Mutating an antibody Fv against a Myxococcota cupin domain-containing protein

Target, a cupin domain-containing protein from Myxococcota (possibly one domain of it): MQIGHGPPSRRQAMFGGHGEVLVWDLLAGQPAAPFTSVLSCVLEAGGHVGRHVQQRDSEIVVGLTGCGEATVDGRAQPFGPGTVVFLPFRSTLELRNERADAPLRYLIVKATPAASEPKPAPARDDEPPER

Starting Fv: VH: QVQLQQSDAELVKPGASVKISCKASGYTFTNYYIHWAKQKPEQGLEWIGYINPKRGSTKYNEKFKGKATLTADKSSSTAYMQLNSLTSEDSAVYFCKREGQPHWGQGTTLTVSS VL: DIQMTQSPASLSVSVGETVTITCRASENIDGDLAWYQQKQGKSPQLLVYAAEYLEDGVPSRFSGSGSGTQYSLKINSLQSEDFGSYYCQHELNNLLTFGGGTRLEIK

Here is the predicted structure of the unmutated complex.
């Protein structure tokens, strides 16, 4: 699979921000547990992905090209080529493209949360003895 | 221990204004948005809006534009909601809620009585 | 604007029964839906997030399911502490939308 190959999804003003984000779903529905998605993204020049909470998954965001700012749980940091940002389940992310003249490209990898995070309803129990 | 402590119940007359507070503790106040919601007696929850305490920026449910004004004071870690031109339709319990892992204030009952 | 239609508005049931509460979104919300329980005089408490995941500490008799526009909360073998109100909630672009609520009363 290739980053940027084929038609993207086009999303406007994500999470109350502004500008267009192009999104390629690189898994395309294939099973890849524990990974739930791999997304290639392009945030347009001057664009803004608004603050949002990781509602289900933990996330890794990897900067590929461009220059921006990632704010994680209210703490801002530079975001560009080679930057790796880890977003635990229920953390917040906001992204800004700080270039007025170039896109910000990044990769998102989502995975099911670690064992210490909330889980789906338990399966039918087998009633083992307690002791 | 994240806690959102709201101000006490209010009894006010129609046409007045009221300011309800929501004091945050147990986390860095400026890191998370504060939402507000309304619940009339025996009715459901209705979202009012949010405030970004770091920048002071707000977003409102269209229904509450002009009715509610959200502010925050970083130095006291307190979010505020002012309600103007009160009518009996404003009698409700009002909640603040932090984004992220949800924490709710205990609610502030507002009674608007003629 | 996304609207959340919750049903039924109320239920009268006995301890030990199983109930299902539904929430319909006006458009696809991709499982971004939470369920809350609210006891009288208290603030809401989260039961289920992302349509199907139980919040830590929530009893296993609660379960959530659904996709697209149709979502359900199921409560197996009701206990006396389960009576109260239930709300679904969706969040998009930091806008919160609540369902109209379901009051669960003892028969």
């Amino acid at each position: 699979m290739q980053i940027g190959h084929g038609p993207p999804s086009r999303r406007q003003a994500m999470f109350g921000g502004h500008g267009e984000v192009l999104v390629w779903d690189l898994l395309a529905g294939q099973p890849a547990a524990p990974f739930t998605s791999v997304l290639s993204c392009v945030l347009e020049a001057g664009g803004h992905v608004g603050r949002h909470v990781q509602q289900r998954d933990s996330e890794i965001v990897v900067g590929l090209t461009g220059c921006g700012e990632a704010t994680v749980d209210g703490r801002a940091q530079p975001f560009g080529p080679g930057t790796v940002v880890f977003l635990p389940f229920r953390s917040t992310l906001e992204l800004r493209n700080e270039r007025a003249d170039a896109p910000l490209r990044y990769l998102i990898v989502k995975a099911t949360p670690a064992a210490s995070e909330p889980k789906p309803a338990p399966a039918r129990d087998d009633e083992p003895p307690e002791r | 221990q994240v806690q959102l402590q709201q101000s006490d119940a209010e009894l006010v007359k129609p046409g007045a204004s009221v300011k309800i507070s929501c004091k945050a503790s147990g986390y860095t106040f400026t890191n998370y948005y504060i939402h507000w919601a309304k619940q009339k007696p025996e009715q459901g929850l209705e979202w009012i809006g949010y405030i970004n305490p770091k920048r002071g920026s707000t977003k409102y449910n269209e229904k509450f534009k002009g009715k509610a004004t959200l502010t925050a004071d970083k130095s006291s870690s307190t979010a505020y909601m002012q309600l103007n031109s009160l009518t009996s339709e404003d009698s409700a319990v009002y909640f603040c809620k932090r984004e992220g892992q949800p924490h709710w204030g205990q609610g502030t009952t507002l009674t608007v009585s003629s | 604007d996304i609207q959340m239609t919750q049903s039924p508005a109320s239920l009268s049931v006995s301890v030990g029964e199983t109930v299902t509460i539904t929430c319909r979104a006006s458009e696809n919300i991709d499982g971004d839906l939470a369920w809350y329980q609210q006891k009288q005089g208290k603030s809401p408490q989260l039961l289920v997030y992302a349509a199907e995941y139980l919040e830590d500490g929530v009893p296993s008799r609660f379960s959530g399911s659904g996709s697209g526009t149709q979502y359900s909360l199921k409560i197996n073998s009701l206990q006396s502490e389960d009576f109260g109100s239930y709300y679904c909630q969706h969040e998009l672009n930091n806008l919160l939308t609540f369902g109209g609520g379901t009051r669960l009363e003892i028969k």

The site spanned target strands (V53, R90, T92) and loops (R51, Q55, R56, D73, G74, F89). Binder residues carry H: for the heavy chain or L: for the light, and target residues have no prefix. Numbering is sequential along each chain. All structures and binding effects described here were computed, and none was measured.

1. The starting Fv served as the first working design. Changing E to D at position H:99 and Y to W at position L:49 lowered predicted affinity. H:E99, in CDR-H3, had formed a salt bridge with R51 and leaned on V53, while framework residue L:Y49 lay against F89. The mutant could not be placed reliably, so either the shorter acid or the larger ring might have been responsible.

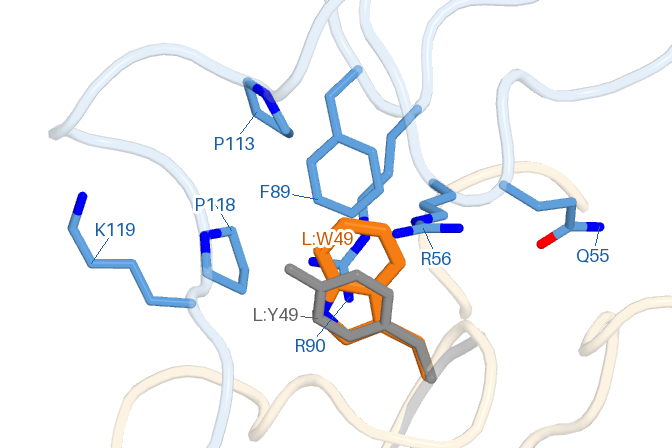
Y to W at position L:49 on the earlier pose, near F89 and R90, with the old side chain gray, the new one orange and target residues blue. Throughout, dashed lines are the polar contacts of just the one model drawn; the text counts only contacts that most of the models share.

2. Pairing Y to W at position L:49 with N to S at position L:93 underperformed in silico. In CDR-L3, L:N93 had rested on F15 and G16 and hydrogen-bonded to their backbone. Serine may have fallen short, but no dependable pose emerged to show it.

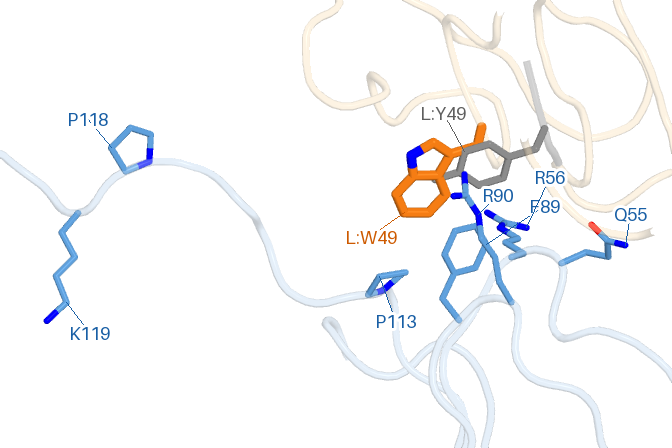
Y to W at position L:49, with F89, R90 and P113.

3. A CDR-H1 mutant, N to F at position H:31 and Y to T at position H:32, scored below the working design. H:N31 had hydrogen-bonded to the D73 backbone and, through its own backbone, to R51; H:Y32 had covered T92. The new geometry was uncertain, though losing either the amide or the tyrosine ring was a plausible cost.

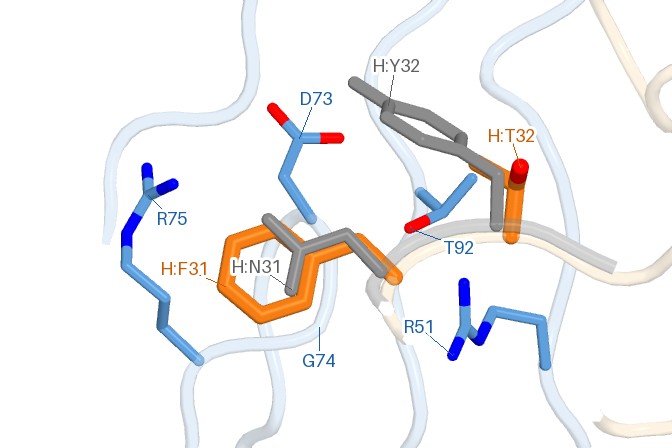
N to F at position H:31 and Y to T at position H:32 on the earlier pose, near R51, D73 and T92.

4. With E to D at position L:55 alone, predicted affinity was lower. This CDR-L2 glutamate had made a salt bridge with R90, and the mutant found no convincing placement. Aspartate keeps the charge but is one methylene shorter, which suggested that reach mattered.

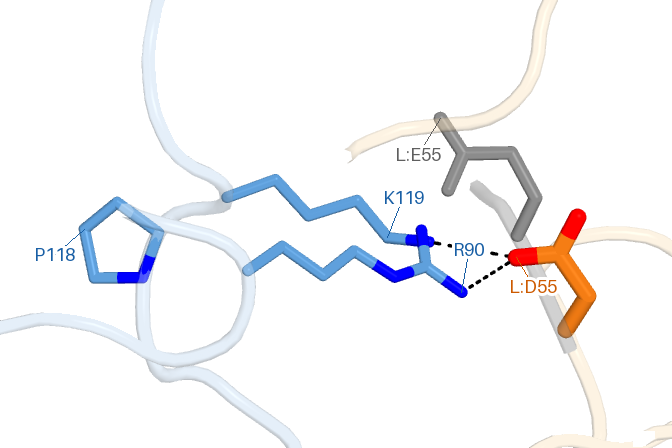
E to D at position L:55, beside R90.

5. On its own, E to D at position H:99 also underperformed in silico. The complex became uncertain, probably because the shorter acid was less able to reach R51 while lying against V53. This mutation was therefore unfavorable even without the tryptophan of mutant 1.

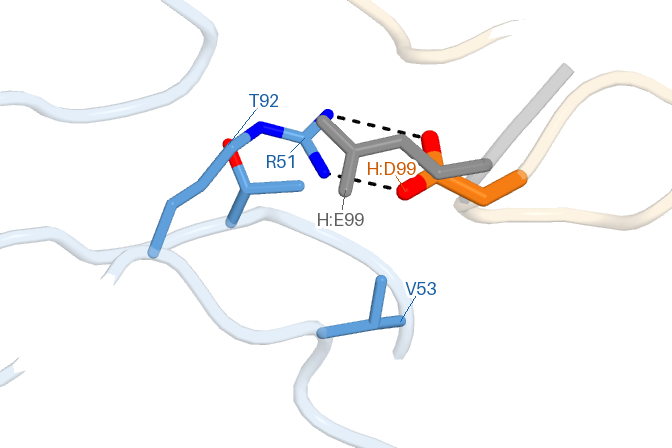
E to D at position H:99, with R51, V53 and T92.

6. The mutant with E to L at position L:55 and N to K at position L:94 was expected to be a weaker binder. Leucine removed the charge that had paired with R90. Lysine put a positive charge near R51, whose backbone had hydrogen-bonded to L:N94 in CDR-L3. Either could have hurt, and the pose was unresolved.

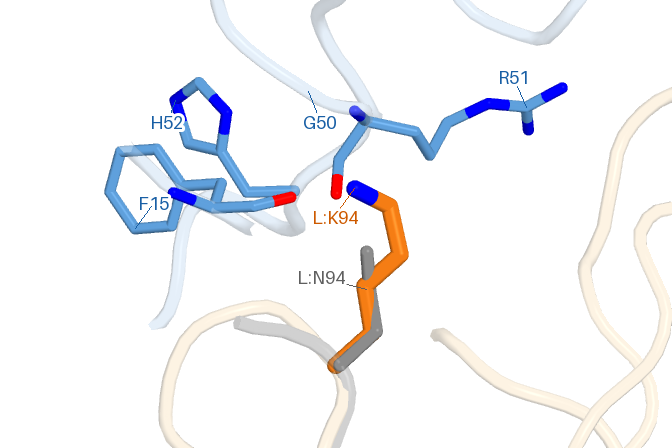
N to K at position L:94 on the earlier pose, near F15, R51 and H52.

7. Predicted affinity fell with N to K at position H:31 and Y to V at position H:32. No trustworthy pose resulted. Lysine might have suited D73, but R51 was also close, and valine offered T92 less surface than tyrosine had.

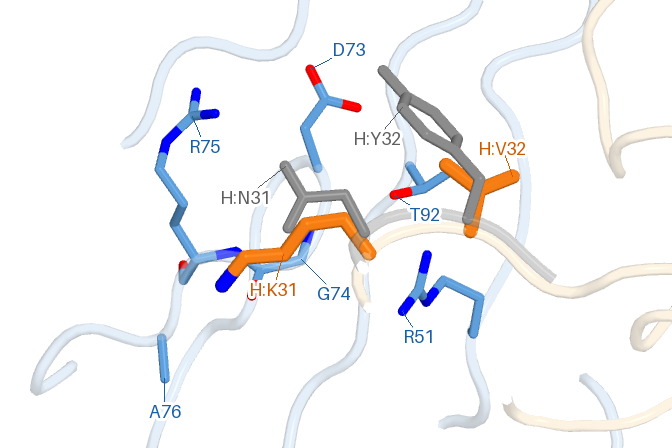
N to K at position H:31 and Y to V at position H:32 on the earlier pose, near R51, D73 and T92.

8. Combining Y to E at position H:33 with E to W at position H:99 scored below the working design. Both original residues had engaged R51, the CDR-H1 tyrosine by packing and the glutamate by charge. The new acid apparently could not replace that arrangement, although its contacts could not be assigned.

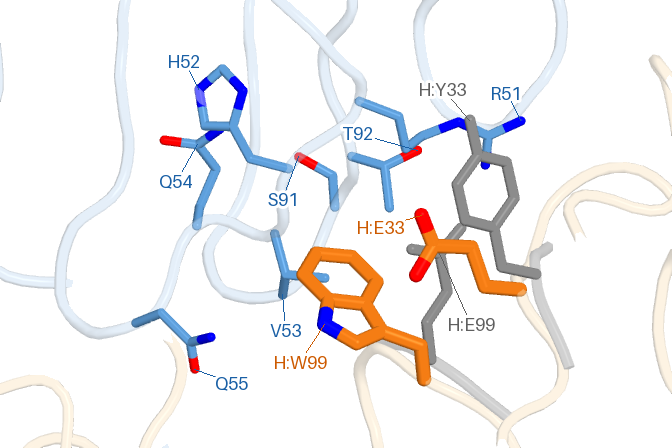
Y to E at position H:33 and E to W at position H:99 on the earlier pose, near R51 and V53.

9. Mutating E to S at position H:99 and G to M at position H:100 gave lower predicted affinity. Serine could not keep the R51 salt bridge, and methionine added bulk where glycine had only grazed V53. The pose was unreliable, and the two effects could not be separated.

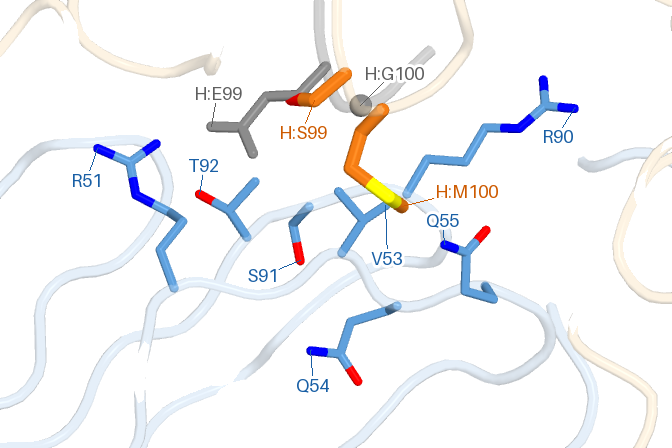
E to S at position H:99 and G to M at position H:100 on the earlier pose, near R51, V53 and R90.

10. The single mutation Y to L at position H:32 underperformed in silico. Leucine is hydrophobic, yet it left the complex poorly defined. Together with the threonine and valine mutants, this suggested that the surface at T92 preferred tyrosine's broad ring.

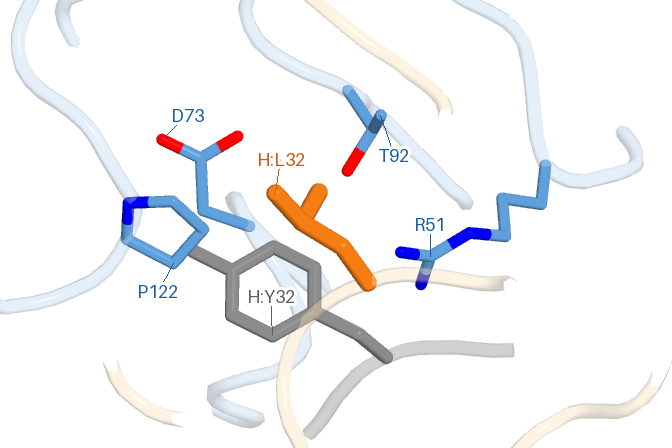
Y to L at position H:32, with R51, D73 and T92.

11. Y to W at position L:49 with D to S at position L:56 was expected to give a weaker binder. L:D56, in CDR-L2, had made no consistent contact, and the mutant's placement was unclear. Every mutant carrying L:W49 had now lost ground, hinting that indole fitted poorly against F89, though it was never tested alone.

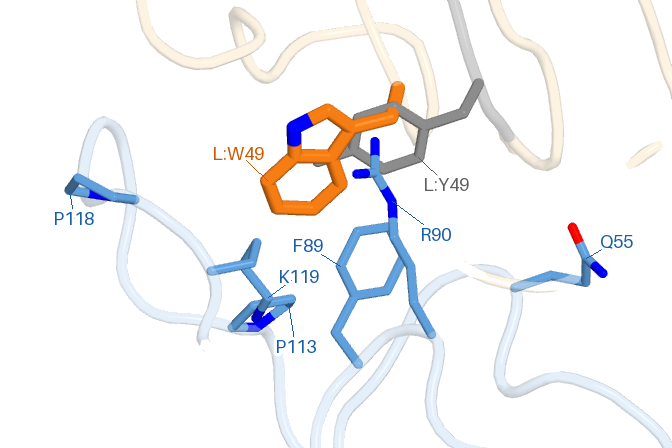
Y to W at position L:49, with Q55, F89 and R90.

12. Predicted affinity was higher with Q to Y at position H:101 and G to D at position L:31. In CDR-H3, H:Q101 had rested on R90; in the shifted pose, H:Y101 lay against Q55 and H:P102 met R90. L:D31, in CDR-L1, only brushed R56. Aromatic packing or charge attraction could have helped, and both mutations entered the working design.

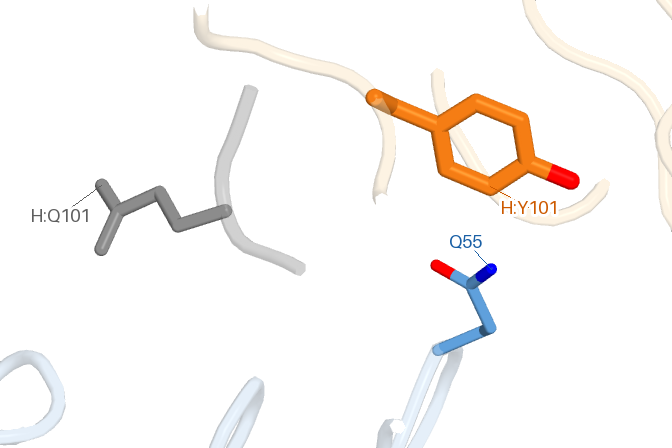
Q to Y at position H:101 beside Q55, with the old binder laid onto the new pose.

13. The mutant with N to P at position H:31 and P to D at position H:102 scored far above the working design. H:P31 gave up asparagine's hydrogen bonds to G74 and T92 but kept the backbone bond to R51 and nestled against D73, G74 and T92. H:D102 still packed against R90 and added a salt bridge to it. The pose moved again, and H:Y32 gained a hydrogen bond to D73. A stiffer CDR-H1 and the new ion pair were both plausible causes, and both mutations were carried forward.

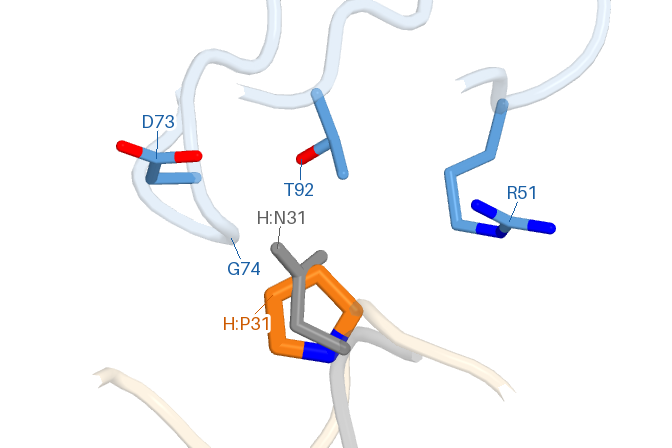
N to P at position H:31, with R51, D73, G74 and T92.

14. P to D at position H:31 with E to Q at position L:52 made predicted affinity far lower. The mutant had no well-defined pose. Since L:E52 in CDR-L2 had lacked a stable contact, the likelier cause was trading proline's packing for an acid beside D73.

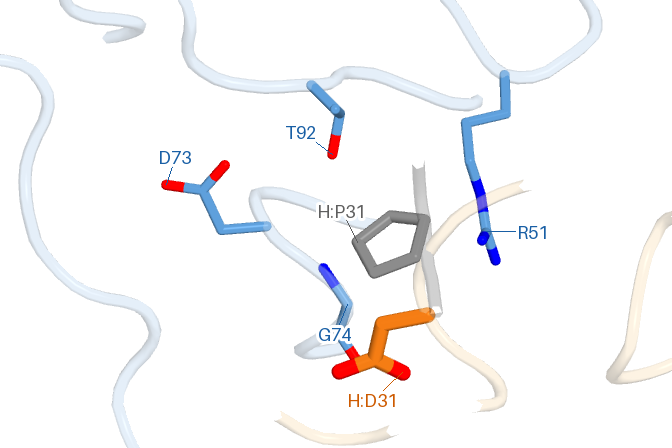
P to D at position H:31, with R51, D73, G74 and T92.

15. Changing Y to R at position H:33 and Y to W at position L:53 underperformed in silico by a wide margin. H:R33 lost tyrosine's packing on R51, the pose shifted, and the H:E99–R51 salt bridge and H:Y32–D73 hydrogen bond disappeared. Repulsion between the arginines was a reasonable explanation. L:Y53 in CDR-L2 had already lost its starting contact with R56, and tryptophan made no lasting contact either.

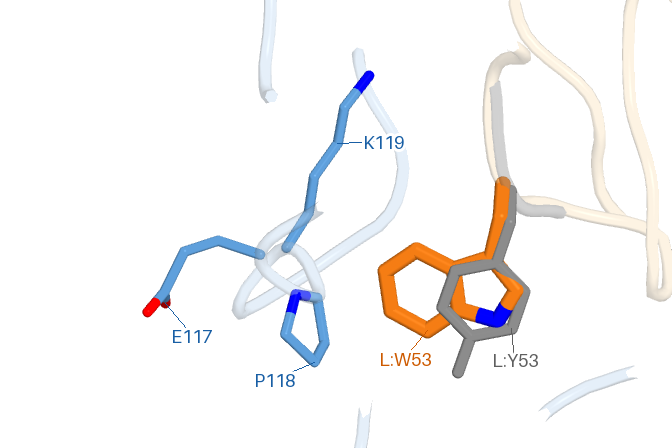
Y to W at position L:53, with E117, P118 and K119, and the old binder laid onto the new pose.

16. A far weaker binder was expected from P to F at position H:31 with Y to S at position L:53. The Fv shifted, H:F31 kept none of proline's contacts, and H:Y32 lost its bond to D73. Position L:53 stayed disengaged, so the bulky phenylalanine was the more probable cause.

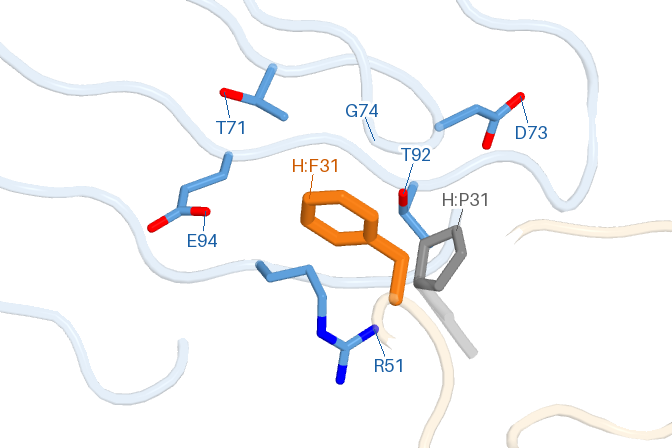
P to F at position H:31, with R51, D73, G74 and T92.

17. Y to N at position L:53, alone, outperformed the working design in silico and was kept. Neither residue touched the target consistently, so the contacts did not explain the gain.

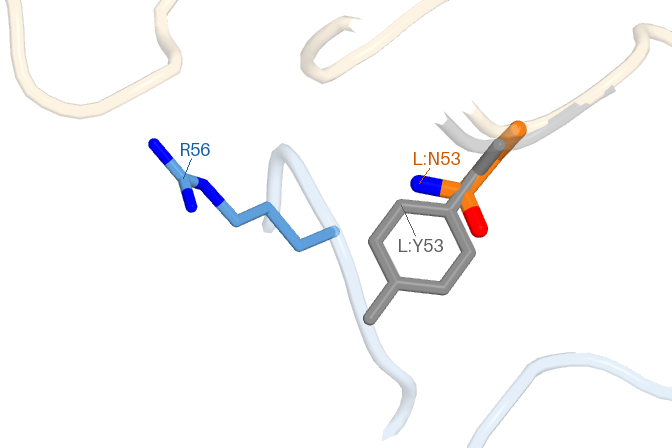
Y to N at position L:53, with R56.

Mutant 17 was the best design, with predicted affinity far higher than the start and a confidently modelled interface. It carried H:P31, H:Y101, H:D102, L:D31 and L:N53.

Final Fv: VH: QVQLQQSDAELVKPGASVKISCKASGYTFTPYYIHWAKQKPEQGLEWIGYINPKRGSTKYNEKFKGKATLTADKSSSTAYMQLNSLTSEDSAVYFCKREGYDHWGQGTTLTVSS VL: DIQMTQSPASLSVSVGETVTITCRASENIDDDLAWYQQKQGKSPQLLVYAAENLEDGVPSRFSGSGSGTQYSLKINSLQSEDFGSYYCQHELNNLLTFGGGTRLEIK

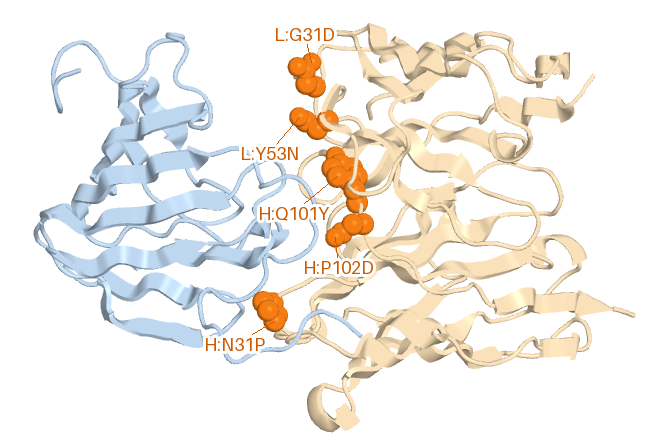
The final complex, with the target pale blue, the binder pale orange and side chains that differ from the start as orange spheres.

The predictions favored a binder that met the target's arginines with acids: H:E99 at R51, L:E55 and H:D102 at R90, and, in the final model, the unmutated L:D32 at R56. At H:99 and L:55, glutamate was preferred to the shorter aspartate. Tyrosines supplied much of the packing, with H:Y32 on V53 and T92, H:Y33 on R51, H:Y101 on Q55 and L:Y49 on F89, while a compact proline at H:31 fitted against D73, G74 and T92. At L:53, asparagine was favored over tyrosine for no evident reason.

The predictions argued against shortening those two glutamates or putting leucine at H:32. Less directly, because the mutations came in pairs, they also disfavored removing those acids, bulky or charged residues at H:31, small ones at H:32, charge at H:33 and tryptophan at L:49.